# Substitutions in a minibinder against the oxidoreductase YwqN

A helical proline, with tyrosines and aspartates nearby, marks this site on YwqN, an NAD(P)H-dependent, FMN-containing oxidoreductase from *Streptococcus gallolyticus*. A 67-residue minibinder meets it with two helices.

Target sequence: MTKKIVVLTGSPHKPGTSEILADYFIKGAKEVGHDVSRFDAGHSKVEFLQVDEHLNGIIPQDELDTFFPNILDADLLVFVSPLYYYGFTAQLKAVIDRFYPYNHYLKDKDVMLLATGYGSKADFQALVHYYESLSDYMRWHDKGQLLLNGTYLPSDVGERANDAYQMGKTYGL

Starting binder: SENAKINKKIAKLLKAIKKLTRQIAEVEQALADAGGNSDELKEDIALKKQTLANIYKMLAYYKGRLQ

Computed backbone of the complex, before any changes:
């Protein structure tokens, strides 16, 4: 019943449209008793993945490393990002790359995608393809995608924030 | 307390170690059932052991922070 949820947010902007989705999702998840941890990749110092001559991931002791036990223990990983250049922000991608040293333990988890973008729904094509390809590789179970186009300012999210709240509230029921 | 927060992280890491150790043993049994003749299973074991070593490094870090 109670699930362990990690929310990974990539927006470098505060206040950000995708940050509103994260806030509403977390509210819904906590209301039903889930254990939610959040990592703000957009405003944290995350070192890029380094790989040694034997192709082993080098593990720095940074803010992400301190948070990483939560990622290992999670039932659900929630990726939250604005659409920057048709993909995740570089900040969130840096976190995803850091899965490399722990890859085989991170397989088979539940995942969700919450994204915002300025333009049309079609602008999410590449992001969704990336997310679904990564999920197939990791054998992750996609539990939902919320893709909000036509969002530039936080006020543009409006009542659609409730969809993120409902995703949080209904997960694991 | 700081020790309580560290112990919660240690508990998460120990859970991960136990699960991954079991997974490695399952693949090792599959390799033995195949007569040791699977480069794919050998590689899977090696990658899982590398992941396990990385989790042990994280565990050692947190154990060193207990007061």
């Amino acid at each position: 019943m109670t699930k362990k949820i990690v929310v990974l947010t990539g927006s470098p902007h505060k206040p950000g449209t995708s940050e509103i989705l994260a806030d509403y999702f977390i509210k819904g998840a906590k209301e039903v008793g889930h254990d939610v941890s959040r990592f703000d990749a957009g405003h944290s110092k995350v070192e890029f993945l380094q790989v040694d001559e034997h192709l082993n991931g080098i593990i720095p002791q940074d803010e992400l490393d301190t948070f990483f036990p939560n990622i290992l223990d999670a039932d659900l990983l929630v990726f939250v990002s604005p659409l920057y250049y048709y993909g995740f922000t570089a900040q969130l991608k840096a976190v995803i790359d850091r899965f490399y040293p722990y890859n085989h333990y991170l397989k088979d988890k539940d995942v969700m995608l919450l994204a915002t973008g300025y333009g049309s729904k079609a602008d999410f094509q590449a992001l969704v393809h990336y997310y679904e390809s990564l999920s197939d590789y990791m054998r992750w179970h996609d539990k939902g995608q919320l893709l909000l186009n036509g969002t530039y300012l936080p006020s543009d999210v409006g009542e659609r924030a409730n969809d993120a709240y409902q995703m949080g509230k209904t997960y694991g029921l | 307390s700081e020790n309580a927060k560290i112990n919660k992280k240690i508990a998460k890491l120990l859970k991960a170690i136990k699960k991954l150790t079991r997974q490695i043993a399952e693949v090792e049994q599959a390799l033995a059932d195949a007569g040791g003749n699977s480069d794919e299973l050998k590689e899977d074991i090696a990658l899982k052991k590398q992941t396990l070593a990385n989790i042990y490094k994280m565990l050692a870090y947190y154990k060193g922070r207990l007061q």

All structures and binding changes here come from computation, not laboratory measurement. Each variant is compared with the parent sequence, meaning the best binder so far.

## Glutamine in place of Ile55

What follows from a polar side chain here on the binder's second helix?

Computed binding goes down. Isoleucine rests against the target's Tyr102, whereas the glutamine variant cannot be placed reliably. The ring probably needs a nonpolar partner, and Ile55 stays.

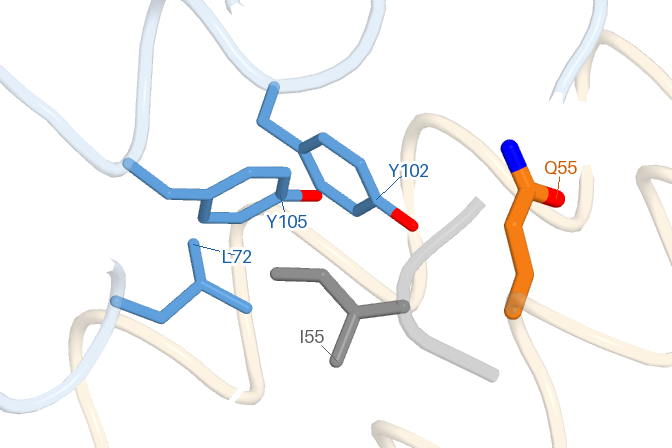
Glutamine (orange) in place of Ile55 (gray), with target Leu72, Tyr102 and Tyr105 (blue). Only one of the repeated predictions is pictured each time, with dashes for its possible hydrogen bonds; the text counts only contacts that most of the models share.

## Isoleucine in place of Ala16

How does a branched side chain fare on the first helix?

The variant is predicted to bind more weakly. Alanine lies against the target's Tyr105, and with isoleucine the binder's position becomes uncertain, perhaps through crowding. Ala16 remains.

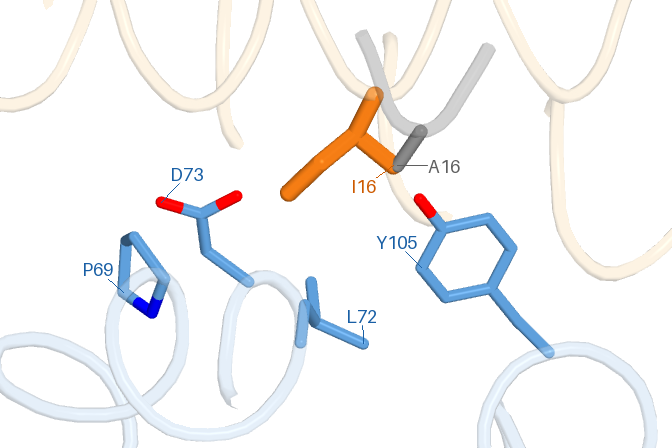
Isoleucine in place of Ala16, with target Pro69, Leu72, Asp73 and Tyr105.

## Arginine in place of Lys15

Does exchanging one positive residue for another matter?

Computed binding goes up, and Arg15 joins the parent sequence. Both first-helix residues form a salt bridge with the target's Asp73 near its like-charged Lys4, so their contacts do not explain the gain. Elsewhere, binder Leu20 reaches target Tyr105, while binder Gln50 loses its hydrogen bond to target Asn56.

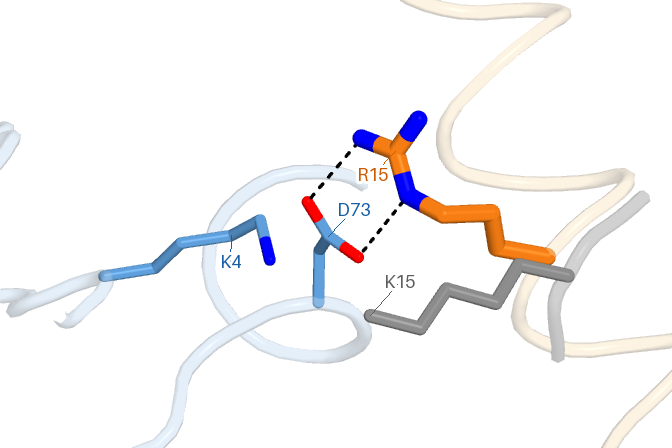
Arginine in place of Lys15, with target Lys4 and Asp73.

## Threonine in place of Lys9, leucine in place of Thr51

What happens when both helices change together?

Predicted binding falls sharply, so neither substitution is kept. Lys9 touches the target's Pro69 and hydrogen-bonds to its Thr66 backbone, while Thr51 meets target Tyr102. The variant has no dependable arrangement on the target, and either substitution could be responsible.

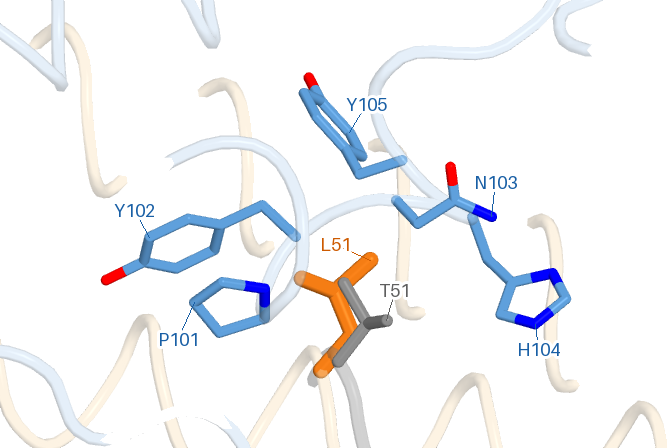
Leucine in place of Thr51, with target Tyr102, His104 and Tyr105.

## Phenylalanine in place of Ala16

What does an aromatic ring do at this position?

This variant is predicted to bind far more weakly. Alanine's contact with target Tyr105 gives way to an unresolved interface. Aromatic rings can stack, but there seems to be too little room here, and alanine stays.

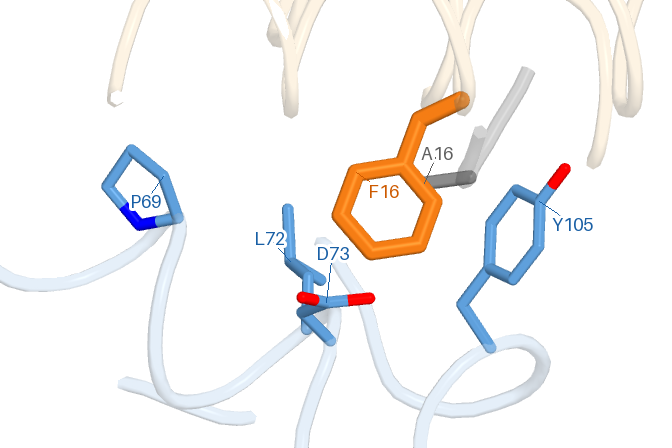
Phenylalanine in place of Ala16, with target Pro69, Leu72 and Tyr105.

## Methionine in place of Thr51

How does a long, flexible side chain compare with threonine?

Computed binding goes down steeply, and Thr51 is retained. Threonine sits against target Tyr102, but methionine yields no trustworthy complex. The second helix may lie too close to the target here for a longer residue.

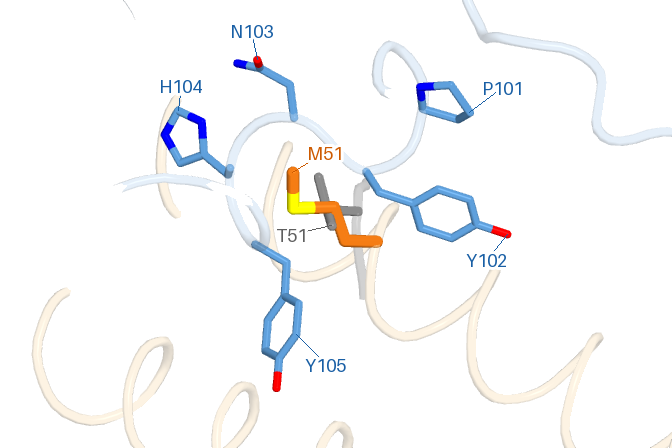
Methionine in place of Thr51, with target Tyr102, His104 and Tyr105.

## Phenylalanine in place of Met58

What comes of a ring farther along the second helix?

Much weaker binding is predicted, so Met58 stays. Methionine nestles among the target's Phe68, Pro69 and Tyr102, while the phenylalanine variant has no clear placement. A broad, rigid ring presumably fits this nonpolar patch poorly.

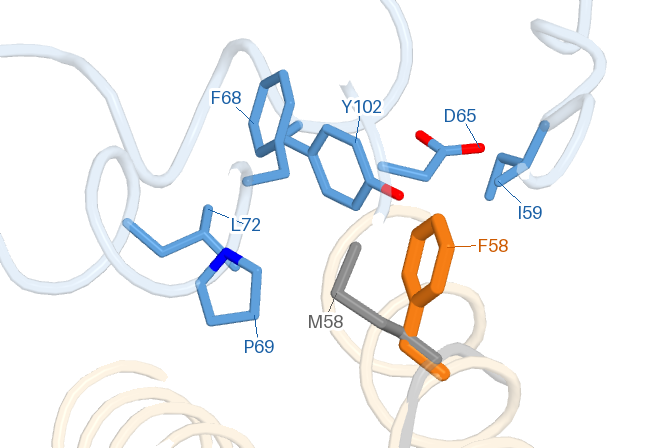
Phenylalanine in place of Met58, overlaid on the parent's pose, with target Phe68, Pro69 and Tyr102.

## Methionine in place of Lys12

What is the effect of removing this first-helix charge?

The variant is predicted to bind more tightly and becomes the parent sequence. Methionine keeps lysine's packing against target Pro69, Asn70 and Asp73, but gives up the hydrogen bond to Asn70 and the salt bridge with Asp73. Binder Lys9 now bonds to that asparagine. Packing may matter more than charge at position 12.

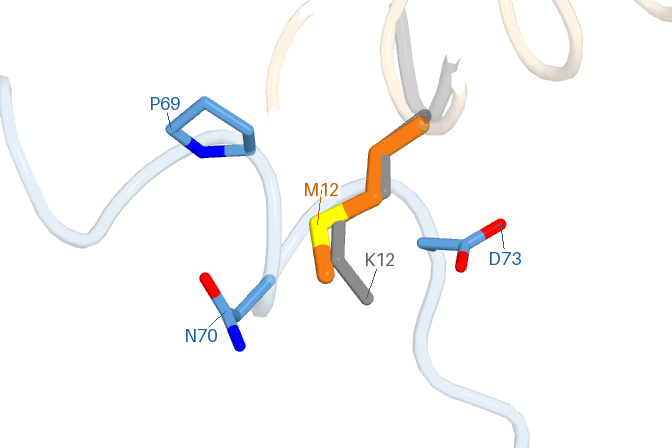
Methionine in place of Lys12, with target Pro69, Asn70 and Asp73.

## Arginine in place of Tyr61

How does a positive charge fare late in the second helix?

Computed binding goes up, and Arg61 is carried forward. Like tyrosine, arginine touches target Gln61, but it adds a salt bridge with target Asp65, a plausible source of the gain. Binder Ile55 also reaches target Leu72.

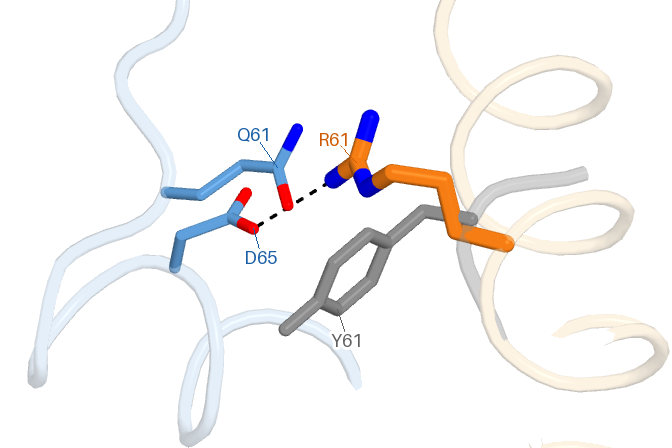
Arginine in place of Tyr61, with target Gln61 and Asp65.

## Histidine in place of Gln50

Does a different polar group on the second helix change anything?

Predicted binding is about the same, and Gln50 stays. Either side chain hydrogen-bonds to the target's Asn56, which may explain the tie.

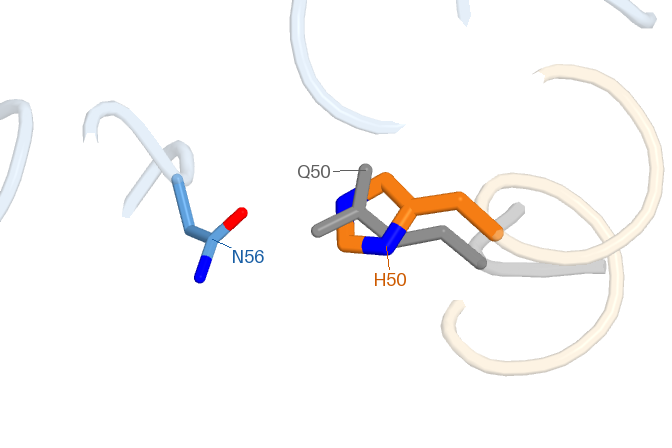
Histidine in place of Gln50, with target Asn56.

## Arginine in place of Ile55

What happens when this position carries a charge?

Computed binding drops greatly, leaving Ile55 in place. Isoleucine contacts target Leu72 and Tyr102, whereas the arginine variant finds no convincing fit. As with glutamine, burying a polar group here is probably costly.

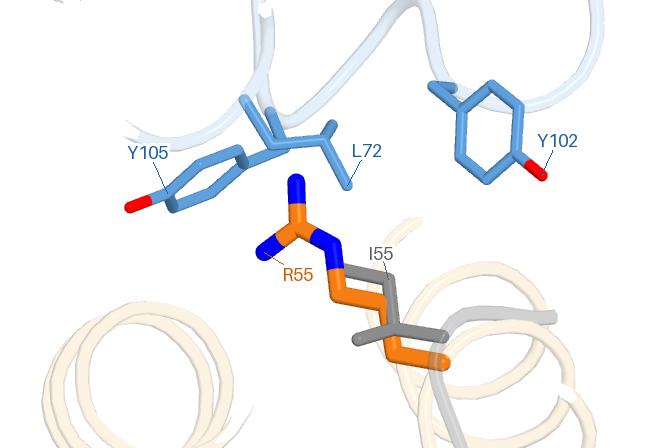
Arginine in place of Ile55, overlaid on the parent's pose, with target Leu72, Tyr102 and Tyr105.

## Glycine in place of Ala16

What if the side chain is removed altogether?

The variant is expected to bind far more weakly and is set aside. Glycine only grazes target Tyr105, where alanine rests. Binder Ile55 loses target Leu72, although binder Lys48 gains target His104. Alanine's methyl group probably fills a small space, and glycine may also loosen the helix.

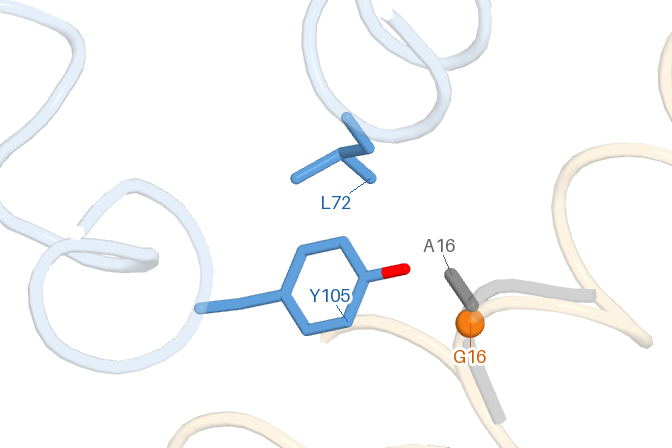
Glycine in place of Ala16, with target Leu72 and Tyr105.

## Leucine in place of Met58

How does a shorter, branched hydrophobic residue compare?

Tighter binding is predicted, and Leu58 enters the parent sequence. Methionine touches target Pro69 and Tyr102, and leucine only the proline. However, binder Thr51 gains target His104 and Tyr105, while binder Ile55 trades target Leu72 for Tyr105. The compact side chain may let the helix settle differently.

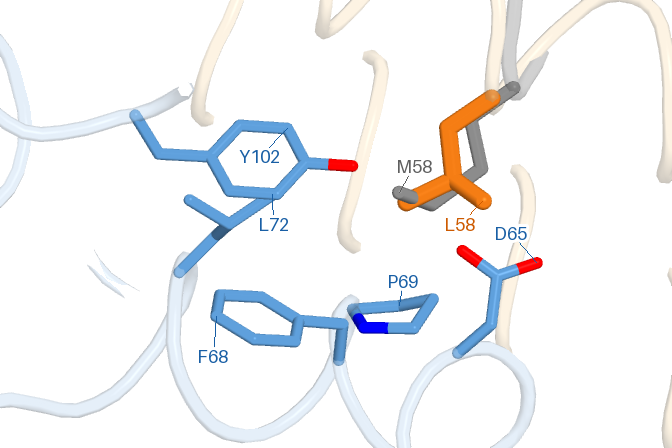
Leucine in place of Met58, with target Pro69, Leu72 and Tyr102.

## Isoleucine in place of Gln50, histidine in place of Tyr62

What do these second-helix substitutions do together?

Computed binding goes up, and both are kept. Ile50 loses glutamine's hydrogen bond to target Asn56 and has no lasting partner. His62 preserves tyrosine's contact with target Pro69 and its bond to the target's Thr66 backbone, adding packing against that threonine. Binder Leu58 gains target Asp65, while binder Lys9 loses its bond to Thr66. Neither substitution can be credited alone.

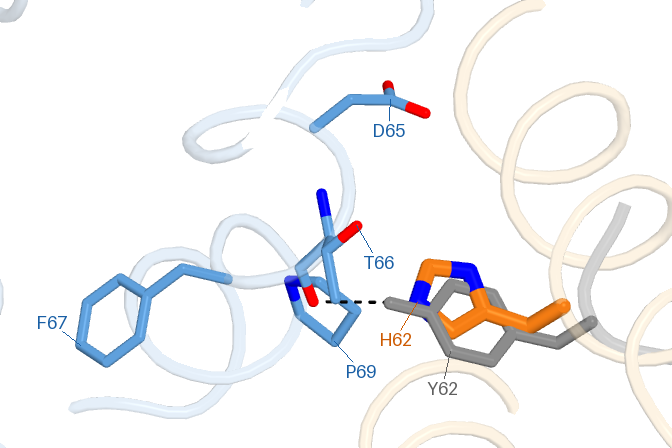
Histidine in place of Tyr62, with target Asp65, Thr66 and Pro69.

## Glutamate in place of Leu58

How does the site respond to a negative charge?

This variant is predicted to bind more weakly, so Leu58 remains. In the current parent sequence, leucine contacts target Asp65, Pro69 and Tyr102. Glutamate packs only against the tyrosine and brings its charge near Asp65, which probably repels it. Binder Thr51 and Arg61 also lose hydrogen bonds to the target's backbone.

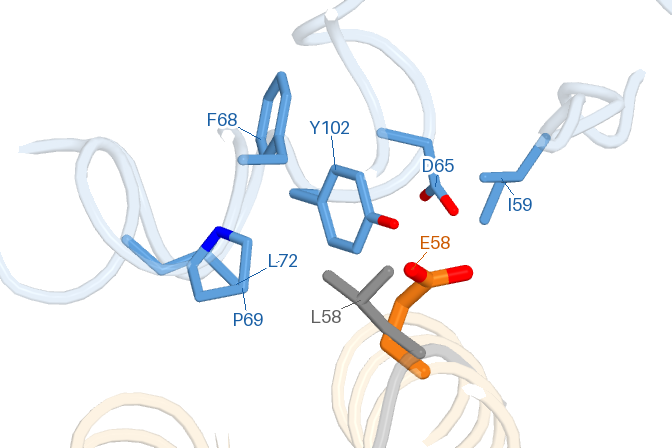
Glutamate in place of Leu58, with target Asp65, Pro69 and Tyr102.

## Isoleucine in place of Leu13, tyrosine in place of Arg61

What results from pairing a first-helix isomer swap with tyrosine's return?

Computed binding goes up, and both are adopted. Ile13 touches target Pro69, as leucine does. Tyr61 packs against target Ile59, Gln61 and Asp65, giving up arginine's salt bridge and its bonds to the target's backbone. Elsewhere, binder Ala16 gains target Leu72, and binder His62 bonds to the target's Asp65 backbone. Since arginine alone outranks tyrosine in an earlier parent sequence, the gain may reflect Ile13 or the changed surroundings.

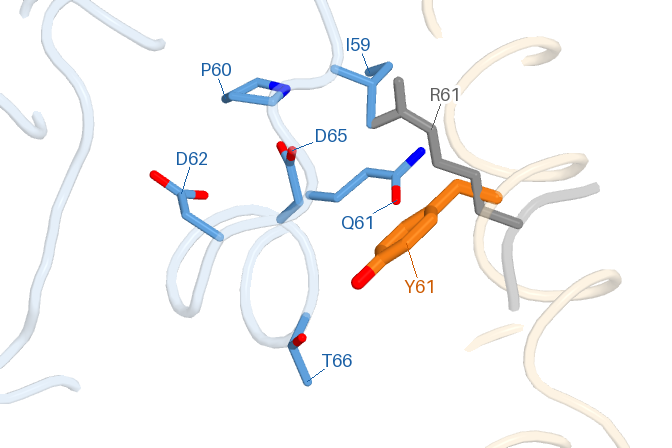
Tyrosine in place of Arg61, with target Ile59, Gln61 and Asp65.

## What this target wants from a binder

That last variant is the best overall, with a confidently modelled interface and far tighter predicted binding than the start.

Final binder: SENAKINKKIAMILRAIKKLTRQIAEVEQALADAGGNSDELKEDIALKKITLANIYKLLAYHKGRLQ

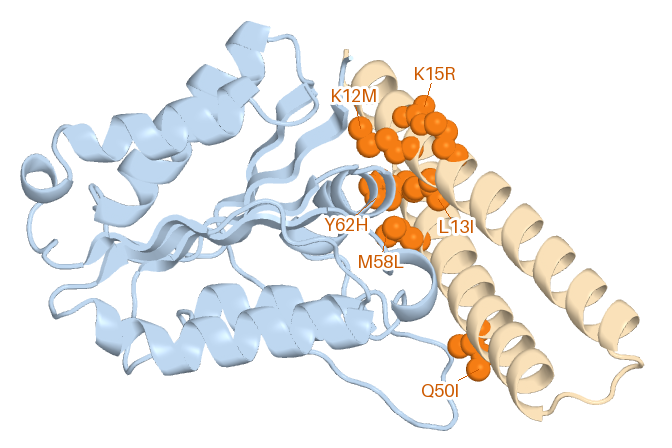
The final complex, with the target pale blue, the binder pale orange and side chains that differ from the start as orange spheres.

The predictions favor compact side chains against the target's Pro69, Leu72, Tyr102 and Tyr105. Binder position 16 does best with alanine, 51 with threonine, 55 with isoleucine and 58 with leucine. Nonpolar Met12 and Ile13 add cover over the proline.

Around this core, they favor Arg15 beside target Asp73, and accept arginine or tyrosine at binder position 61. Binder Lys9, Asn54 and His62 supply hydrogen bonds, while the one from position 50 appears dispensable. Ile13, Ile50 and His62 are supported only as parts of paired substitutions.

The predictions argue against bulk or glycine at binder position 16, a long side chain at 51, polar or charged residues at 55, and an aromatic ring or negative charge at 58.